Scientist: The starting design is a nanobody against a PIN domain-containing protein from Bacteroidota. How does it sit?

Target: MAFKVFCDANFLLDLTLKRAAFSDVSIVMQAAINRDIEACTTPAILHIASYFLAKAHNSATAKAIIRALLNDVTIIDCSHATAVVAVNSAITDVEDALQYYSALAHNVDYFISGDAGLKKVALPQLPVLTAKALLPLLP

Starting nanobody: QVQLQESGGGLVQPGGSLRLSCAASGDISRLAFMGWYRQSPGKQRELVATITVDGIPYHVYSVKGRFTISRENAKNAWYLQMNSLKPEDTGVYYCHAYQLFGPDSWGQGTQVTVSS

The two are predicted to dock like this:
Amino acid sequence: MAFKVFCDANFLLDLTLKRAAFSDVSIVMQAAINRDIEACTTPAILHIASYFLAKAHNSATAKAIIRALLNDVTIIDCSHATAVVAVNSAITDVEDALQYYSALAHNVDYFISGDAGLKKVALPQLPVLTAKALLPLLP
Amino acid sequence: QVQLQESGGGLVQPGGSLRLSCAASGDISRLAFMGWYRQSPGKQRELVATITVDGIPYHVYSVKGRFTISRENAKNAWYLQMNSLKPEDTGVYYCHAYQLFGPDSWGQGTQVTVSS
């Protein structure tokens, strides 16, 4: 059974800007390209990533990179009901809460983030892992 | 892997023109954009122009209106038409391709010299 992972903004920026974790995140994305796993993110995360890409490059180049990314990363939404649950959760950062609960509502198996605070409050059914920690779990 | 081969550099007088060509081979299916950088003597490599796979160009301010990047899908090639050349355009010009899931690809460089 192919499992589903959520990619946070740092994951996408490590990949697209070739930052220090590039080798780890590219291995995860190769699994998604091969359809061995499903990778997803939210419009809010894509918005954050596109902002930094446009600053590093330009708007047209940022858009081209995002277009390439969307061949292999799907977008999940955040319903009103999910947002209400998220803001009433134990996660104090509203942005983290919205992303985490959106992932939970879409049956994501692993939330990829280096945020230690989010990891500490994560639910058992949606653990928070770094890309590096995820590598041994890939099919 | 994507391999890049430049051509078209040379010596030209101020006000003259050159057309640089870049041919790409290998697995080009994952390219998002390509372009040209240059390195002037004693300076770091700098962006000149980019073009997306669907043909949207971008030119840095110092060359806008004088240089035109273009792409030819059928030949997996892109070009830099350089008009109204100035001595400050002198440098080694590198073609560049961005791929999402691997390192960027670079050509070996072609010398452009603008002098009277």

Colleague: Its binding loops cover a largely helical patch. In CDR1, Ala32 and Phe33 rest on target Ile65, while Arg30 pairs with target Asp72. In CDR2, Asp54 pairs with target Arg67. CDR3 brings Tyr98, Leu100 and Phe101 against a mostly hydrophobic surface and hydrogen-bonds through its backbone to target Lys18. Numbering is sequential along each chain, with no antibody scheme. All structures and binding effects here are computed, not measured, and may be mistaken.

Scientist: What happens in the trial of nanobody phenylalanine 33 to leucine?

Colleague: Predicted binding is greatly reduced. Phe33 lies against target Thr61 and Ile65, and with leucine the nanobody has no reliable placement. Hydrophobicity alone seems insufficient here.

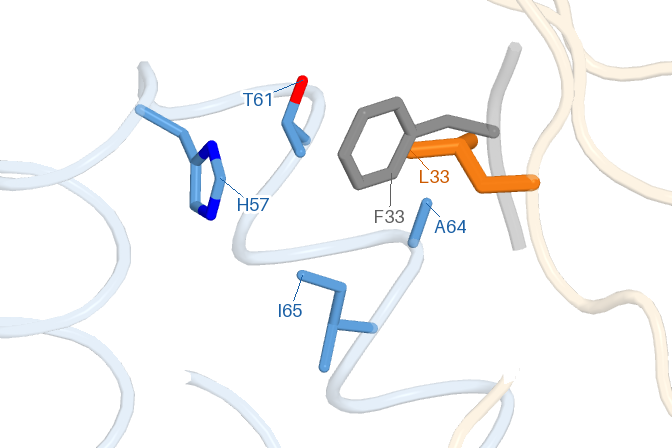
Phenylalanine 33 to leucine near target Thr61 and Ile65, with the old side chain gray, the new one orange and target residues blue. Dashes in these pictures mark polar contacts in a single prediction; the text follows the consensus of the predictions, so the two can differ.

Scientist: And arginine 30 to lysine?

Colleague: That reduces predicted binding. Arg30 touches target Ile33 and forms a salt bridge with Asp72, whereas lysine holds no lasting contact. The charge is the same, so arginine's reach or broad tip may matter.

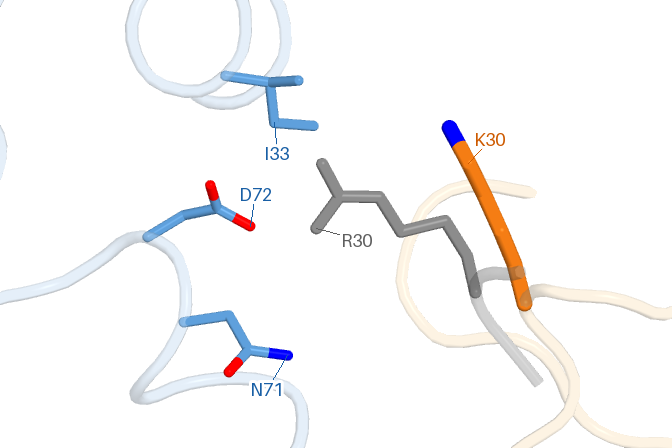
Arginine 30 to lysine near target Ile33 and Asp72.

Scientist: What about phenylalanine 33 to tyrosine?

Colleague: Predicted binding is sharply reduced. The ring that meets target Thr61 and Ile65 gains only a hydroxyl, yet the pose becomes uncertain. Together with leucine, this suggests a site particular about both shape and polarity.

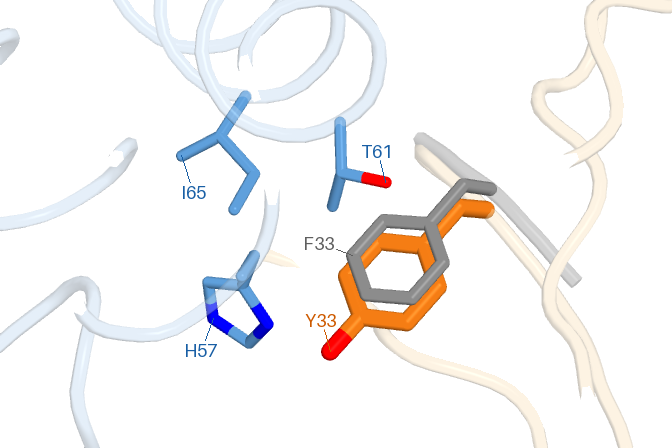
Phenylalanine 33 to tyrosine near target His57, Thr61 and Ile65.

Scientist: How does aspartate 104 to lysine fare in CDR3?

Colleague: It leaves predicted binding reduced. Asp104 only grazes target Lys18, but the mutant has no dependable pose. Placing a positive charge near that lysine is plausibly unfavorable.

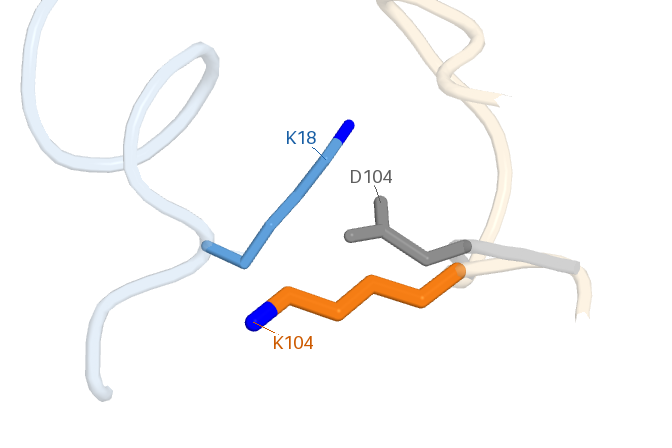
Aspartate 104 to lysine near target Lys18.

Scientist: And aspartate 54 to arginine?

Colleague: Predicted binding is reduced. The salt bridge to target Arg67 gives way to contact between like charges. Their repulsion probably outweighs an added contact between nanobody Tyr98 and target Thr16.

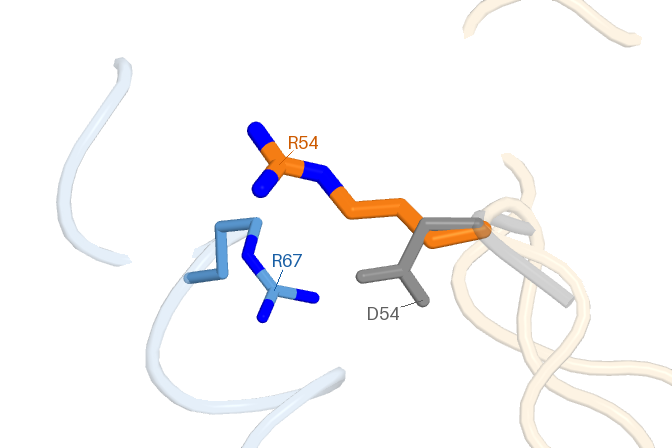
Aspartate 54 to arginine beside target Arg67.

Scientist: What does tyrosine 98 to aspartate do?

Colleague: It reduces predicted binding. Tyr98 hydrogen-bonds to the backbone of target Thr16 and leans on Lys18 and Ile65. Short, charged aspartate presumably cannot span that surface, and no convincing pose emerges.

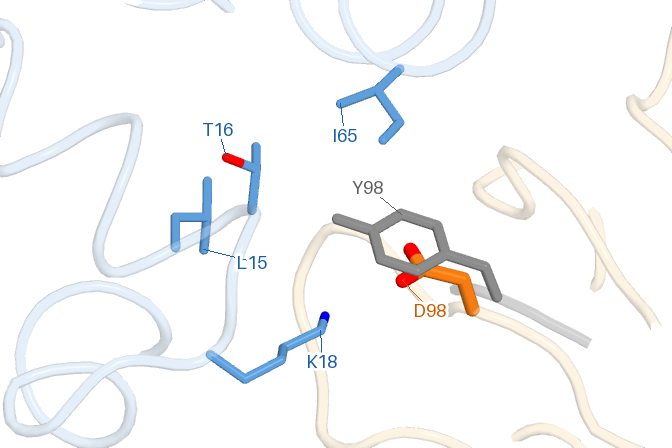
Tyrosine 98 to aspartate near target Thr16, Lys18 and Ile65.

Scientist: How about threonine 52 to leucine in CDR2?

Colleague: Predicted binding is reduced by a wide margin. Thr52 sits against target Ala64, and with leucine the complex cannot be placed with confidence. The gap may be too tight for a larger side chain.

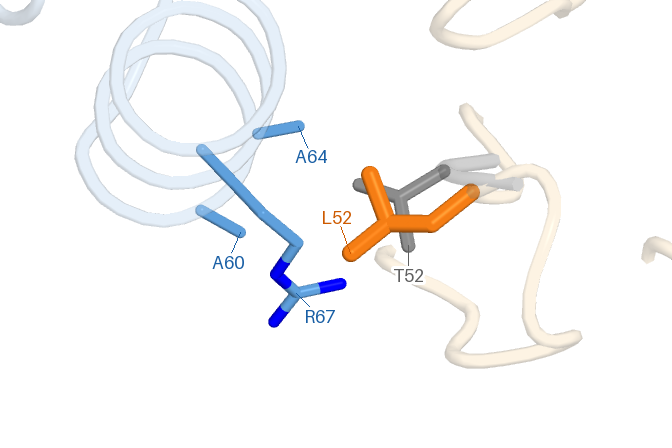
Threonine 52 to leucine near target Ala60, Ala64 and Arg67.

Scientist: And tyrosine 98 to arginine?

Colleague: Here predicted binding is greatly reduced, with no trustworthy pose. Arginine gives up the ring that meets target Lys18 and Ile65, and would bring positive charge toward Lys18. Since aspartate also costs, the missing tyrosine is the likely common cause.

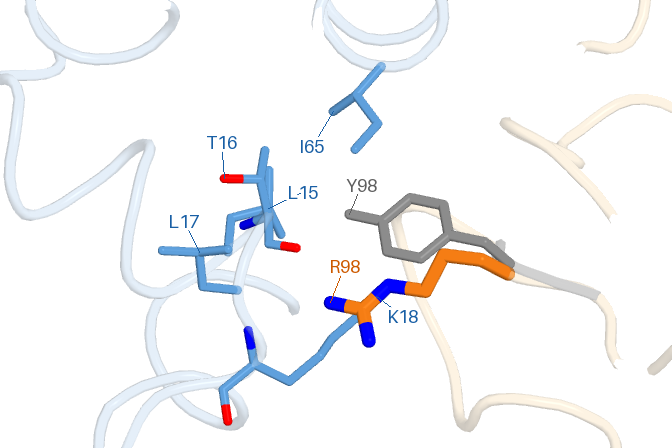
Tyrosine 98 to arginine, overlaid on the parent's pose, near target Thr16, Lys18 and Ile65.

Scientist: What comes of arginine 30 to valine?

Colleague: Predicted binding is reduced. Like lysine, valine keeps neither the contact with target Ile33 nor the salt bridge to Asp72, and it is probably too short to reach them. The starting design remains the parent.

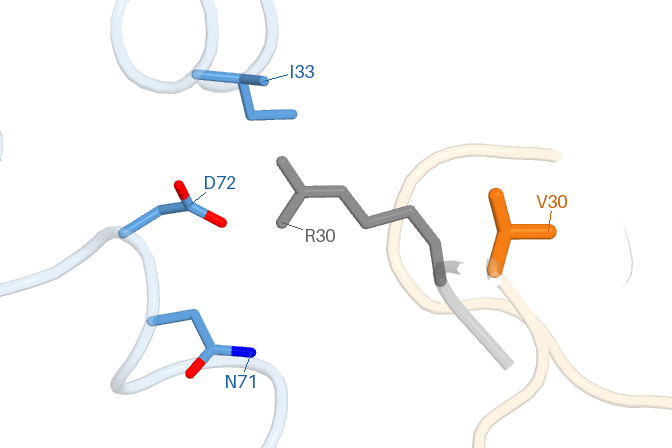
Arginine 30 to valine near target Ile33 and Asp72.

Scientist: What about phenylalanine 101 to tyrosine in CDR3?

Colleague: Predicted binding is improved, and this becomes the parent. The ring keeps its contacts with target Leu15, Met29 and Ile33, and now also touches and hydrogen-bonds to Asp72. The hydroxyl seems to pay off because a polar partner lies at the edge of the hydrophobic patch. The same substitution is costly at nanobody position 33, so surroundings matter.

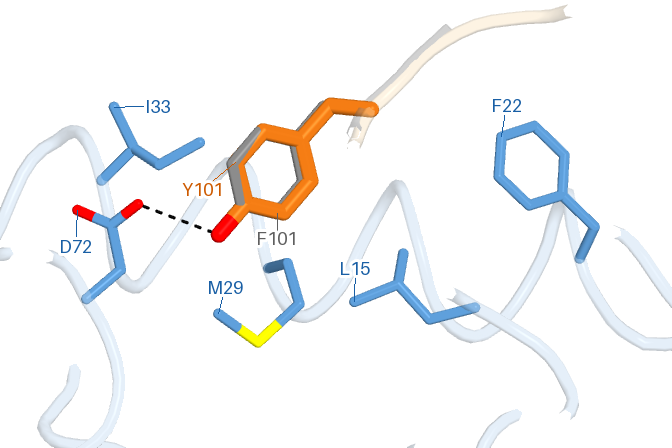
Phenylalanine 101 to tyrosine among target Leu15, Met29, Ile33 and Asp72.

Scientist: And glycine 102 to valine on that parent?

Colleague: It improves predicted binding and is carried forward with Tyr101. The backbone hydrogen bond to target Lys18 persists, and the gains appear elsewhere. Nanobody Pro103 meets target Phe22, Asp104 forms a salt bridge with target Lys18, and Ala32 regains contact with target Ile65. Valine is less flexible than glycine, so it may hold the loop where its neighbors can engage.

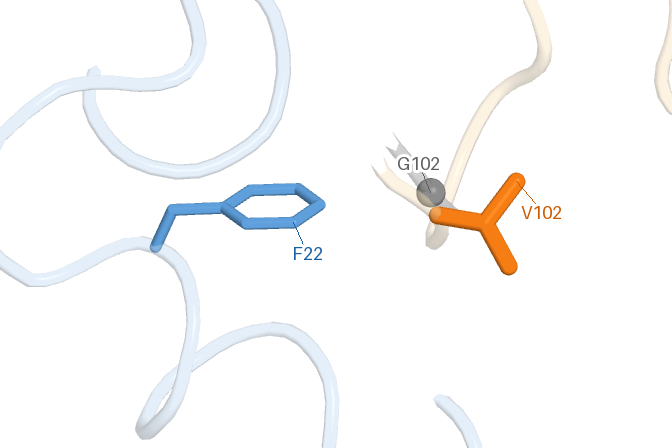
Glycine 102 to valine near target Phe22.

Scientist: How does leucine 100 to glycine turn out?

Colleague: Predicted binding is heavily reduced. Leu100 nestles among target Leu15, Ala68 and Leu69, while glycine merely brushes Lys18. Removing the side chain probably leaves that hydrophobic hollow empty.

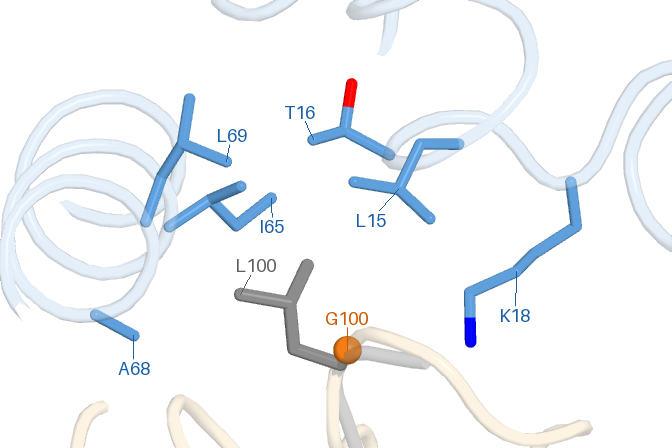
Leucine 100 to glycine near target Leu15, Lys18, Ala68 and Leu69.

Scientist: And tyrosine 98 to glutamate?

Colleague: The result is greatly reduced predicted binding. Glutamate forms a salt bridge with target Lys18, but loses tyrosine's hydrogen bond to Thr16 and its packing on Thr16 and Ile65. Nanobody Leu100 also comes away from target Leu15. A charge pair apparently cannot replace the ring and its hydroxyl, which fits the aspartate and arginine trials.

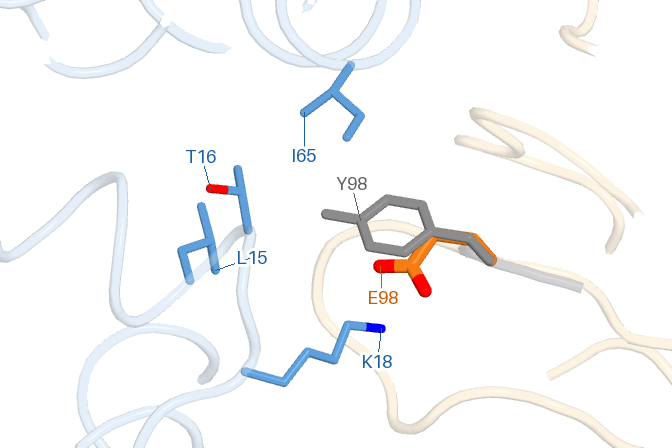
Tyrosine 98 to glutamate near target Leu15, Thr16, Lys18 and Ile65.

Scientist: What happens with alanine 32 to isoleucine in CDR1?

Colleague: Predicted binding is improved, so Ile32 joins Tyr101 and Val102 in the parent. Alanine touches only target Ile65, whereas isoleucine spreads across Ala64, Ile65 and Ala68. Nanobody Arg30 loses its salt bridge to target Asp72, but the broader hydrophobic contact seems to more than compensate.

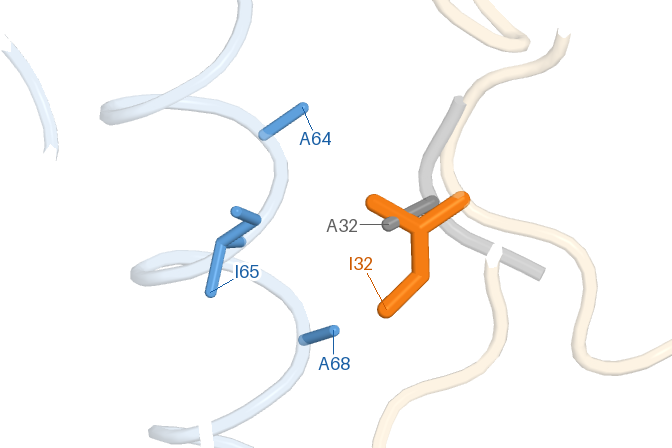
Alanine 32 to isoleucine beside target Ala64, Ile65 and Ala68.

Scientist: What does leucine 100 to glycine do with Ile32 present?

Colleague: Predicted binding is again reduced, though less steeply against this parent. Leu100 contacts target Leu15, Thr16, Ala68 and Leu69, and its backbone hydrogen-bonds to Lys18. Glycine maintains none of this. Ile32 may cushion the loss, but the contacts do not establish that.

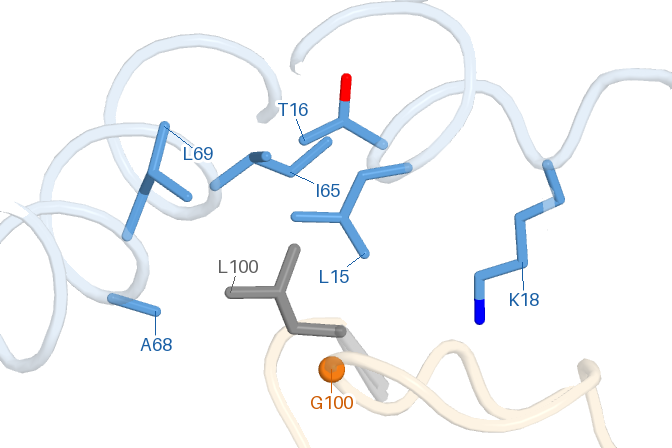
Leucine 100 to glycine in the Ile32 parent, near target Leu15, Thr16, Lys18, Ala68 and Leu69.

Scientist: And aspartate 54 to glutamate?

Colleague: Predicted binding is essentially unchanged, and the parent keeps Asp54. Either acid forms the salt bridge with target Arg67. Given the arginine trial, charge appears to matter more here than length.

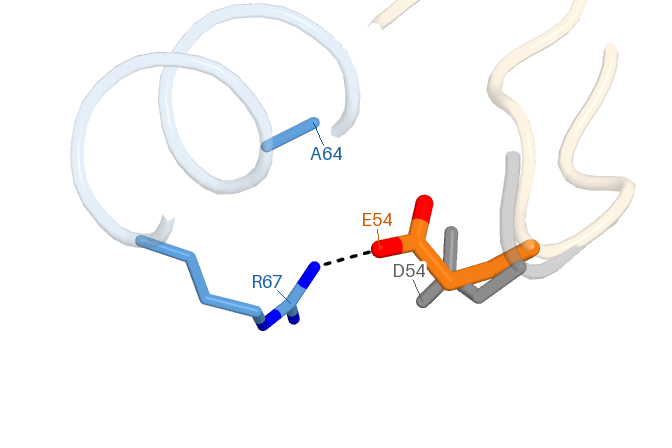
Aspartate 54 to glutamate near target Ala64 and Arg67.

Scientist: Which design comes out best overall?

Colleague: The one combining phenylalanine 101 to tyrosine, glycine 102 to valine and alanine 32 to isoleucine. Its predicted binding is greatly improved over the start, and its interface is modelled with confidence.

Final nanobody: QVQLQESGGGLVQPGGSLRLSCAASGDISRLIFMGWYRQSPGKQRELVATITVDGIPYHVYSVKGRFTISRENAKNAWYLQMNSLKPEDTGVYYCHAYQLYVPDSWGQGTQVTVSS

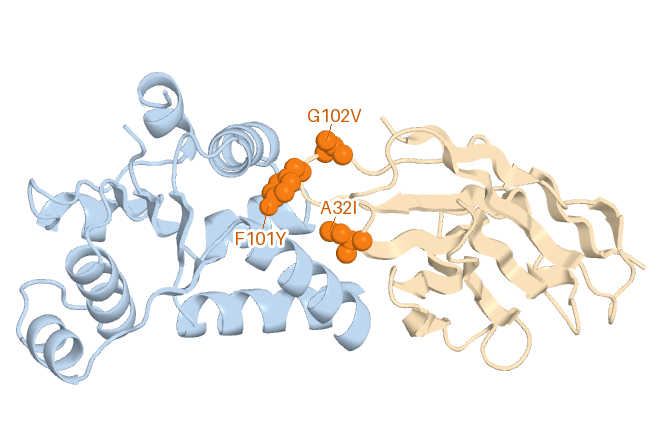
The whole final complex, with the target pale blue, the nanobody pale orange and side chains that differ from the start as orange spheres.

Scientist: So what does this target want from a binder?

Colleague: The predictions favor close hydrophobic packing with polar partners at its edges. In CDR3, that means Tyr98 between target Thr16, Lys18 and Ile65, Leu100 against target Leu15, Ala68 and Leu69, and Tyr101 covering target Met29 and Ile33 while hydrogen-bonding to Asp72. Valine is preferred to glycine at nanobody position 102, probably for the loop's shape.

Along the target helix bearing Thr61, Ala64 and Ile65, they favor the nanobody's Ile32, Phe33 and small Thr52. They also favor an acid of either length at position 54, facing target Arg67, and Asp104 facing target Lys18. Arginine beats lysine and valine at position 30 in the starting design, although its salt bridge is absent from the final one.

They argue against positive charge at nanobody positions 54 and 104, charged replacements for Tyr98, leucine or tyrosine at 33, leucine's extra bulk at 52, and stripping the side chain from Leu100.